Client: The residue that stands out in this site is a histidine, the one that carries the phosphoryl group in this protein family. The target is the PTS EIIA type-2 domain-containing protein from Enterococcus, and the binder is a 94-residue helical minibinder. These are the sequences we start from.

Target: MELISKELIDLNQSCSSKQEVFEQAAAIAFQHGRITDQEKVVEGLFQREAQTSTGMIDGFAIPHTQNEAVKVPSIIILRNAADIEWETMDDSNVRFVLAILIPKQAENNLHLKILSAISRKLMDERYRKFLLAAESRTEVVDLLEGIS
Starting binder: NKKEKKEAKKKIKKLEKLVEKLSPKDRKRAKKILKKAEKFLDKIEDKEAEKVAEALKIVEGAEKQFEEALKNPGGKVSPLAALVSMLPLLADLV

This is the structural model for those sequences.
Amino acid sequence: MELISKELIDLNQSCSSKQEVFEQAAAIAFQHGRITDQEKVVEGLFQREAQTSTGMIDGFAIPHTQNEAVKVPSIIILRNAADIEWETMDDSNVRFVLAILIPKQAENNLHLKILSAISRKLMDERYRKFLLAAESRTEVVDLLEGIS
Amino acid sequence: NKKEKKEAKKKIKKLEKLVEKLSPKDRKRAKKILKKAEKFLDKIEDKEAEKVAEALKIVEGAEKQFEEALKNPGGKVSPLAALVSMLPLLADLV
Repeated sequence: MELISKELIDLNQSCSSKQEVFEQAAAIAFQHGRITDQEKVVEGLFQREAQTSTGMIDGFAIPHTQNEAVKVPSIIILRNAADIEWETMDDSNVRFVLAILIPKQAENNLHLKILSAISRKLMDERYRKFLLAAESRTEVVDLLEGIS
Repeated sequence: NKKEKKEAKKKIKKLEKLVEKLSPKDRKRAKKILKKAEKFLDKIEDKEAEKVAEALKIVEGAEKQFEEALKNPGGKVSPLAALVSMLPLLADLV
């Protein structure tokens, strides 16, 4: 099963809070057989978020959890129609979320490798703009090629 | 690994000096990021050699990107963006 897949992408979300984002990400992951327990995944996302916010810059956030309910490494991608209140490093609100779900038994470095690859892409303003403007899920998959 | 942790801290201190070149708003944000980065480095025990080596690698990468961004104003990567990428990676080592 692929780390990034069109089935894990929703570009037309209408979440109003971080809670709803985490719930929607878990629901998508559950629907596509990536996790076994939505509540445990949501709890894990909040537990990691509590250490330090995963809100980045220019409307992006990378919430993540290494969690016993995750079967397969997965990135759930949600673009929201409106700003979501989220602590970020540039005081922006969040519109684009990459939720990174890692199995508990995965190598210690797997999440770090994935986070590093995503961070390198997101440092580039052009990639951030292309992701925010993407017109199809296929375009998002293509833009994130190389992470998988 | 005690030497690598000290080296990572030296690079944070170098970055603290370089952030003075940023706008007042970005300088304040960059200083907060660097302070948090140093706190995460302090939480990594010296005996955890693999984590210390990875922390140094993360800081070195951020330093290179930050310096390149300073040399190329208006480029694809801002100085602040280079520092932002470092923090979640360091937090996950703790």

How does the binder meet that histidine?

Consultant: Through Asp92, in the binder's last helix, helix 4. It hydrogen-bonds to the target's His64 and forms a salt bridge with the target's Arg48. Elsewhere, binder Arg29 on helix 2 pairs with target Asp91, and helix 4 lies over a greasy patch that includes target Met56, Ile62 and Met89. Every structure and every verdict here is computed from models; nothing has been measured at the bench.

Client: Start with L87Q+A91G. Leu87 rests on target Met89, and Ala91 grazes Arg48, Gln51 and Thr52.

Consultant: This mutant is predicted to be harmless, neither better nor worse, so the starting design stays the current lead. Gln87 moves to target Met56 and Ile62, while Gly91 still grazes Arg48 and Gln51. The whole binder shifts, gaining a Lys36 hydrogen bond to target Thr52 but losing Phe40's contact there. Gains and losses may simply offset each other, and the two swaps can't be separated.

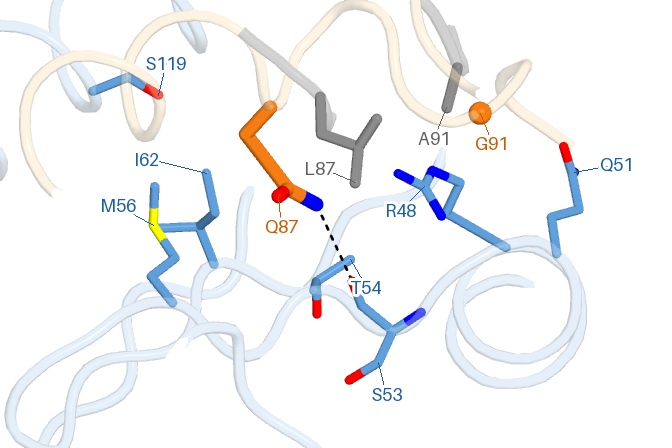
L87Q and A91G, with target residues Arg48, Gln51, Ser53, Thr54, Met56, Ile62 and Ser119; old side chains are gray, new ones orange and the target blue. In every panel, a dashed line is a polar contact in that particular model; the text counts only contacts that most of the models share.

Client: Next, K76G. Lys76 sits in the loop before helix 4, against target Asp124 and Arg126, and its backbone pairs with Glu125.

Consultant: K76G is predicted to be helpful, and it becomes the current lead. Gly76 keeps the backbone pairing with target Glu125. What goes is the lysine side chain, whose positive charge sat close to target Arg126, so relief from that repulsion is a likely reason. Nearby, Val77 now reaches Asp124 and Ala81 reaches Met123.

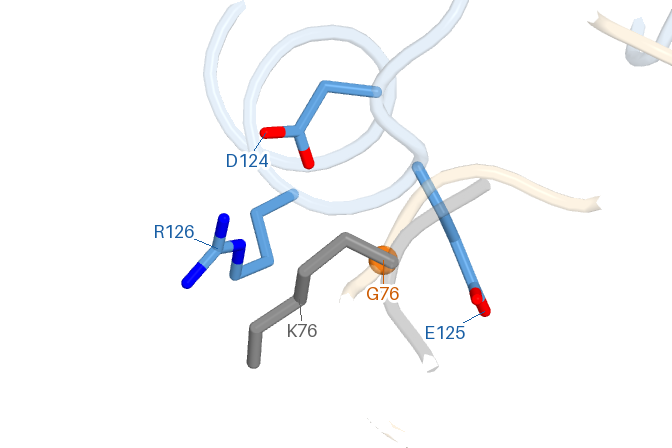
K76G, with target residues Asp124, Glu125 and Arg126.

Client: What about P88K+L89F? Both are on helix 4: Pro88 covers target Met56 and Ile62, and Leu89 covers Leu115 and Ser116.

Consultant: Strongly harmful, by prediction, and the current lead stays. The model can't place this mutant reliably, so there are no new contacts to interpret. A charged lysine facing a greasy patch is a plausible problem, but the phenylalanine changes at the same time and either swap could be to blame.

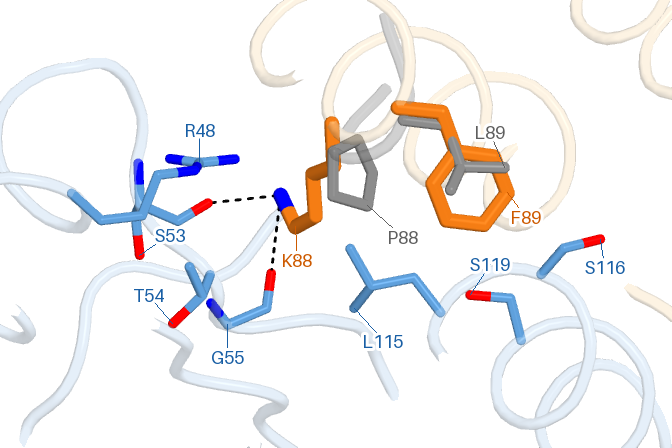
P88K and L89F, with target residues Arg48, Ser53, Thr54, Gly55, Leu115, Ser116 and Ser119.

Client: Then P88W+L93M, which puts a large aromatic at 88. Leu93, near the end of the chain, only grazes target Leu112.

Consultant: The prediction is harmful, and the lead is unchanged. Trp88 actually gains contacts: a hydrogen bond to the backbone of target Ser53, and touches on Thr54, Gly55 and Leu115 besides Met56 and Ile62. Meanwhile Val84 loses Met56 and Ile57, and Val77 loses Asp124. The bulky ring may be displacing its neighbors. Met93 grazes Leu112 just as leucine did.

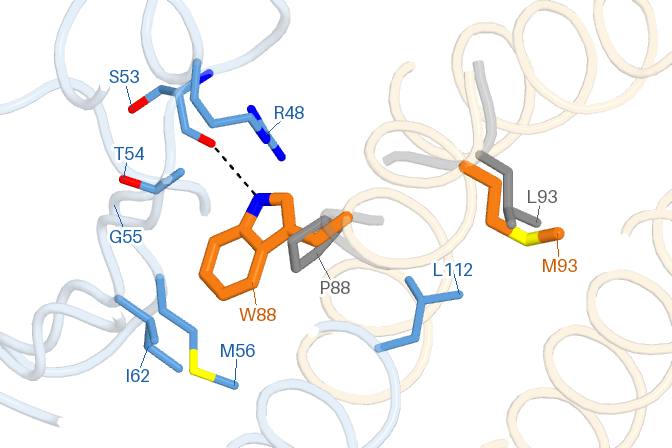
P88W and L93M, with target residues Arg48, Ser53, Thr54, Gly55, Met56, Ile62 and Leu112.

Client: And P88W+L89W, two tryptophans side by side?

Consultant: That pair is predicted to be strongly harmful, so the current lead holds. Trp88 touches target Met56 and Leu115 but loses Ile62; Trp89 trades Leu115 for Leu112 and hydrogen-bonds to Ser116. The binder shifts as a whole. Arg29 swaps its salt bridge with Asp91 for ones with Asp58 and Asp90, and Gly76 loses its backbone pairing with Glu125. Two large side chains together are probably too much bulk here.

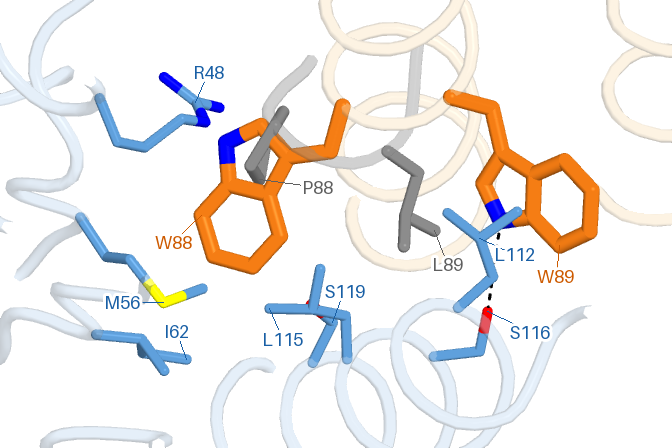
P88W and L89W, with target residues Arg48, Met56, Ile62, Leu112, Leu115, Ser116 and Ser119.

Client: Now G75K+L89V. Gly75 is in the loop, grazing target Arg126, and valine is a trimmed version of leucine.

Consultant: Expect this one to be harmful; the lead stays put. Val89 still covers target Leu115 and Ser116, and Lys75 only grazes Arg126. Leu93 gains Leu112 while Val77 loses Asp124. Those changes are too small to explain the result, though a second positive charge near Arg126 is unlikely to help.

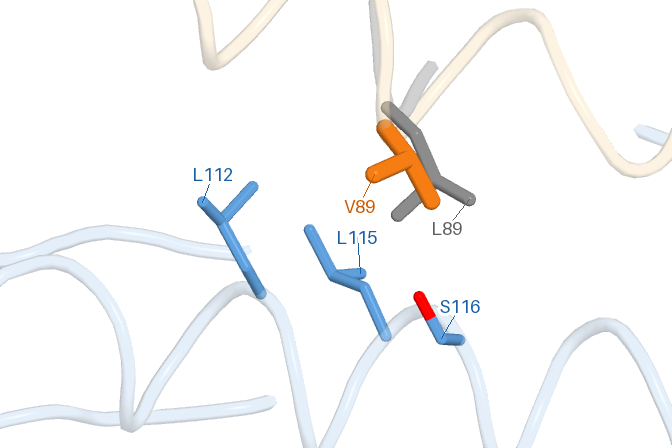
L89V, with target residues Leu112, Leu115 and Ser116.

Client: How does E4L+P88I do? Glu4 is on helix 1, away from the target.

Consultant: It is predicted to be helpful and becomes the current lead. Ile88 keeps target Ile62, exchanges Met56 for Thr54, and its backbone hydrogen-bonds to Arg48. The backbone of Ala91 now bonds to Gln51, and Ala81 reaches Ile57. There are losses too: Val77 from Asp124, Val84 from Ile57 and Ser85 from Met123. Isoleucine is greasy yet compact, which probably suits this patch. Residue 4 touches nothing on the target, but its share of the gain is untested.

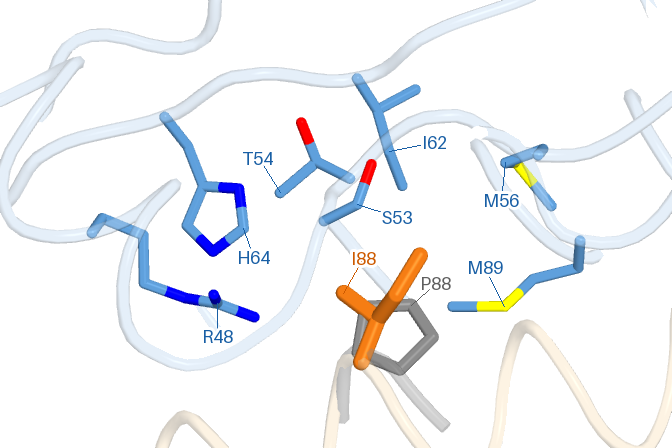
P88I, with target residues Arg48, Ser53, Thr54, Met56, Ile62, His64 and Met89.

Client: On that lead, A82E+L89W. Ala82 grazes target Met123, and Leu89 now sits on Leu112 and Leu115.

Consultant: Strongly harmful is the prediction, and the lead doesn't change. On paper Glu82 looks good, with a salt bridge to target Arg120 and contact with Met123. Trp89 keeps Leu112, drops Leu115 and adds Ser116 and Ser119, while Gln65 loses Met123. The contacts alone don't account for so large a drop, and the swaps can't be told apart.

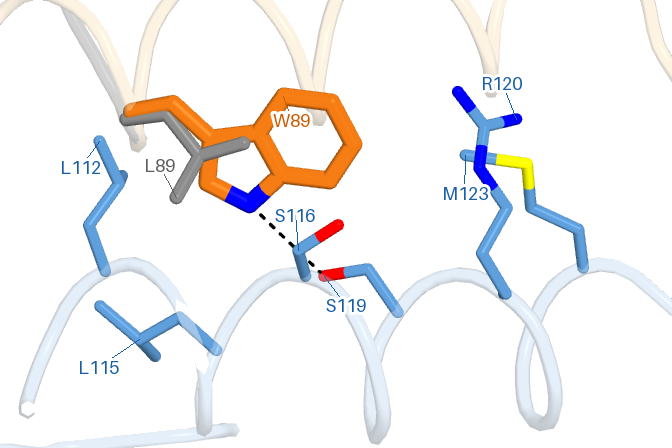
L89W, with target residues Leu112, Leu115, Ser116, Ser119, Arg120 and Met123.

Client: L89K, then, on its own. Does a charge work there?

Consultant: The swap is predicted to be harmless, with no real change, so the current lead is kept. Lys89 still covers target Leu112 and Leu115 and adds a hydrogen bond to Ser116. Its long chain is largely greasy before the charged end, which may be why it can stand in for leucine.

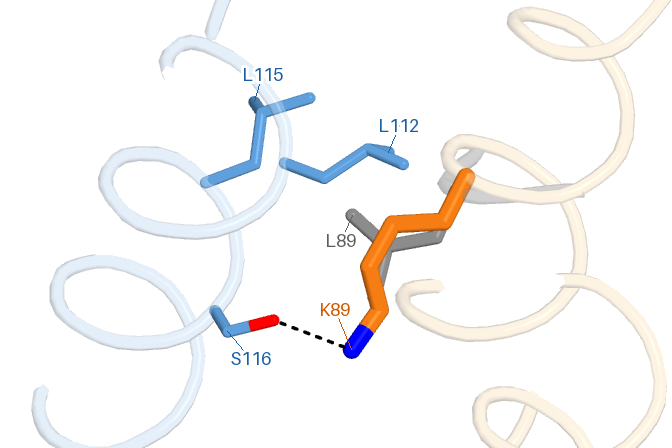
L89K, with target residues Leu112, Leu115 and Ser116.

Client: Try A82D+A91N, a short acid beside Met123 and a polar side chain near Gln51.

Consultant: Here the mutant is predicted to be strongly harmful, and the lead remains. Asp82 still only grazes target Met123. Asn91 bonds to Gln51 through its side chain, where alanine used its backbone. Ile88 loses its backbone bond to Arg48, and Leu93 gains Leu112. A charge next to greasy Met123 gains nothing visible, but the blame can't be divided between the two.

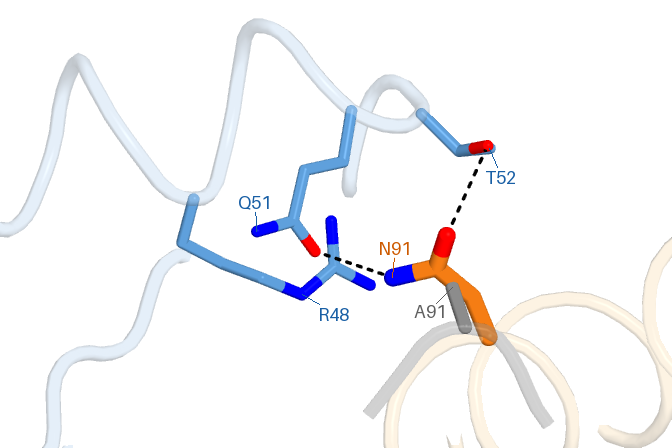
A91N, with target residues Arg48, Gln51 and Thr52.

Client: And A82Y alone?

Consultant: It is strongly harmful by prediction, this time with a single swap responsible. The lead stays. Tyr82 touches target Met123 no more than alanine did, while Gln65 loses Met123, Ala81 loses Ile57 and Ile88 loses Thr54. The likely reason is size: there seems to be little room at 82.

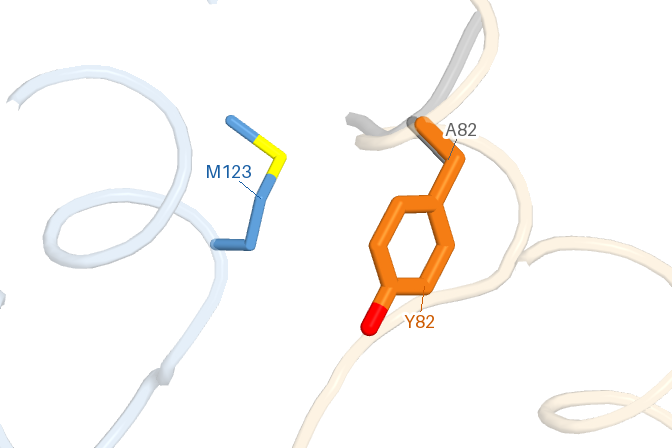
A82Y, with target residue Met123.

Client: Over on helix 3, E54D. Glu54 rests on target Leu112.

Consultant: No real change: the swap is predicted to be harmless, and the lead is kept. Asp54 is shorter with the same charge, and it still rests on Leu112.

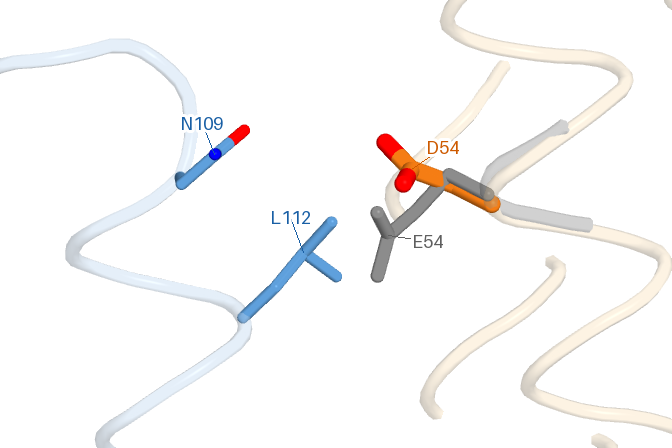
E54D, with target residues Asn109 and Leu112.

Client: R29F+E54Y replaces two charged residues with aromatics. Arg29 bonds to the backbone of target Asp90 and pairs with Asp91.

Consultant: That is predicted to be harmful, so the lead stands. Phe29 touches target Met89, Asp90 and Asp91, but it has no charge with which to answer the acids, a probable cost. Tyr54 keeps Leu112 and gains a hydrogen bond to Asn109, which evidently doesn't make up for it. The two swaps weren't tested apart.

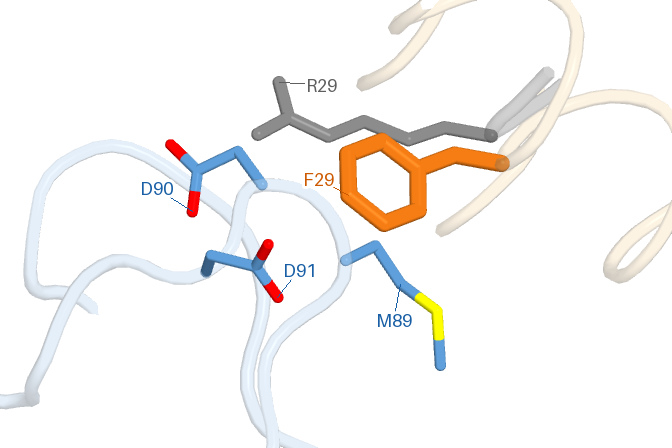
R29F, with target residues Met89, Asp90 and Asp91.

Client: What of K36Y+L89F? Lys36, on helix 2, grazes target Thr52.

Consultant: Harmful, according to the prediction, and the current lead survives. Tyr36 loses touch with the target. Phe89 keeps Leu115 but gives up Leu112 for Ser116 and Ser119, swapping a greasy neighbor for polar ones. That could be the cost, though position 36 changes as well.

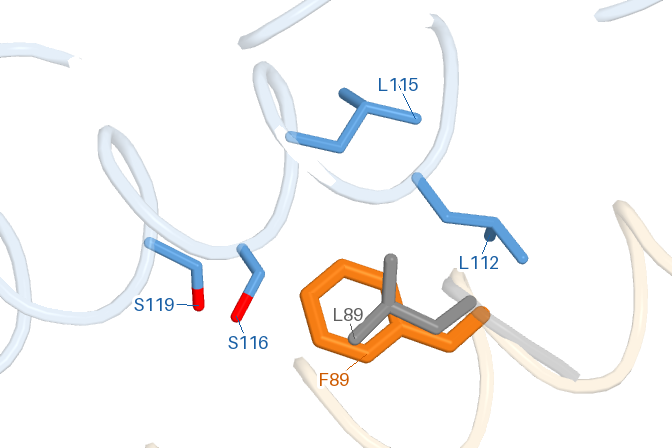
L89F, with target residues Leu112, Leu115, Ser116 and Ser119.

Client: G75S+V84I next. Val84 sits on target Met56 and Met89, and Gly75 has no lasting contact.

Consultant: This mutant is predicted to be helpful, and it takes over as the current lead. Ile84 holds the same two methionines with a slightly larger greasy side chain, which may fill the patch better. Ser75 just grazes Asp124, and Arg29 now also rests on Asp91. The credit can't be split between the swaps.

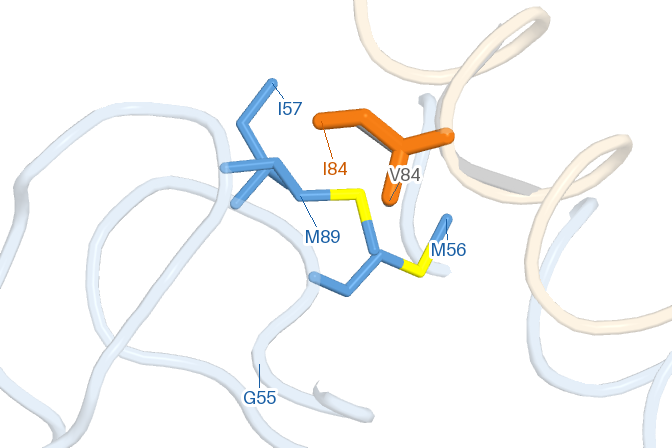
V84I, with target residues Gly55, Met56, Ile57 and Met89.

Client: And E50F? Glu50 is on helix 3, without a steady contact.

Consultant: It is predicted to be harmless, making no real difference, so the lead stays. Phe50 picks up target Asn108, a polar partner that offers an aromatic ring little.

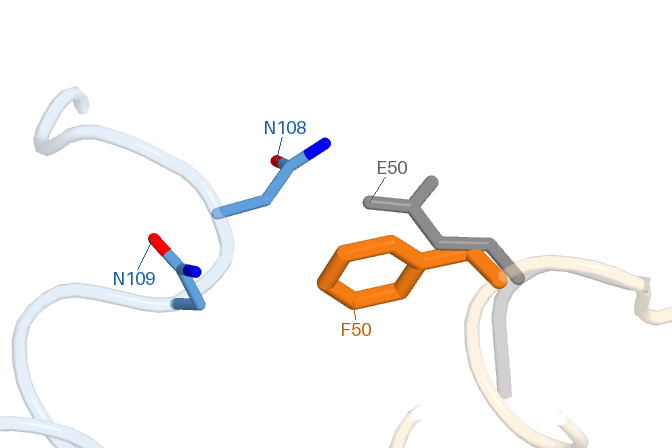
E50F, with target residues Asn108 and Asn109.

Client: So which design comes out on top?

Consultant: The G75S+V84I mutant, which also carries K76G, E4L and P88I. It is predicted to be far better than the starting design, though whether it really binds is unknown.

Final binder: NKKLKKEAKKKIKKLEKLVEKLSPKDRKRAKKILKKAEKFLDKIEDKEAEKVAEALKIVEGAEKQFEEALKNPGSGVSPLAALISMLILLADLV

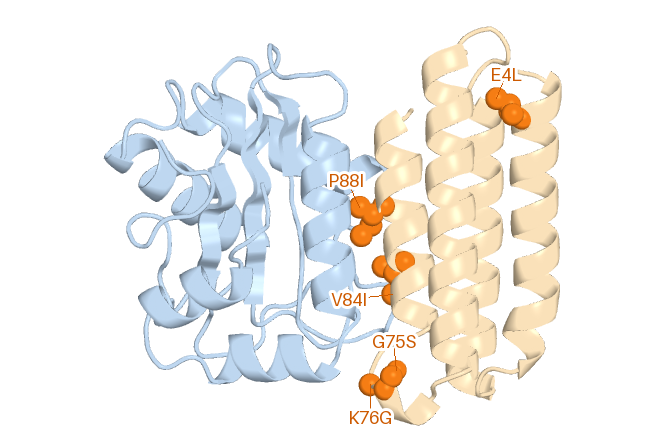
The whole final complex, target pale blue and binder pale orange, with the side chains that differ from the start as orange spheres.

Client: What does this target want from a binder, then?

Consultant: The predictions favor greasy, compact side chains on helix 4. Isoleucine at 84 and 88 covers target Met56, Ile62 and Met89, though each arrived with a second swap. Both mutants with tryptophan at 88 do worse, always in company. Position 89 faces Leu112 and Leu115: leucine or lysine serves, while every mutant with an aromatic there loses ground, again never alone.

Keep 82 as alanine. Tyrosine alone is strongly harmful there, and both mutants with an acid at 82 fare just as badly. In the loop, glycine at 76 keeps the backbone pairing with Glu125 without setting a positive charge beside Arg126.

For charge, the model relies on an acid at 92 for Arg48 and His64, which no mutant tests, and on arginine at 29 for Asp90 and Asp91, whose replacement was tried only alongside another swap. Positions 50 and 54 tolerate the single swaps tried. Above all, don't judge a swap by its new contacts alone: Trp88 and Glu82 both gain some, in mutants predicted to be worse.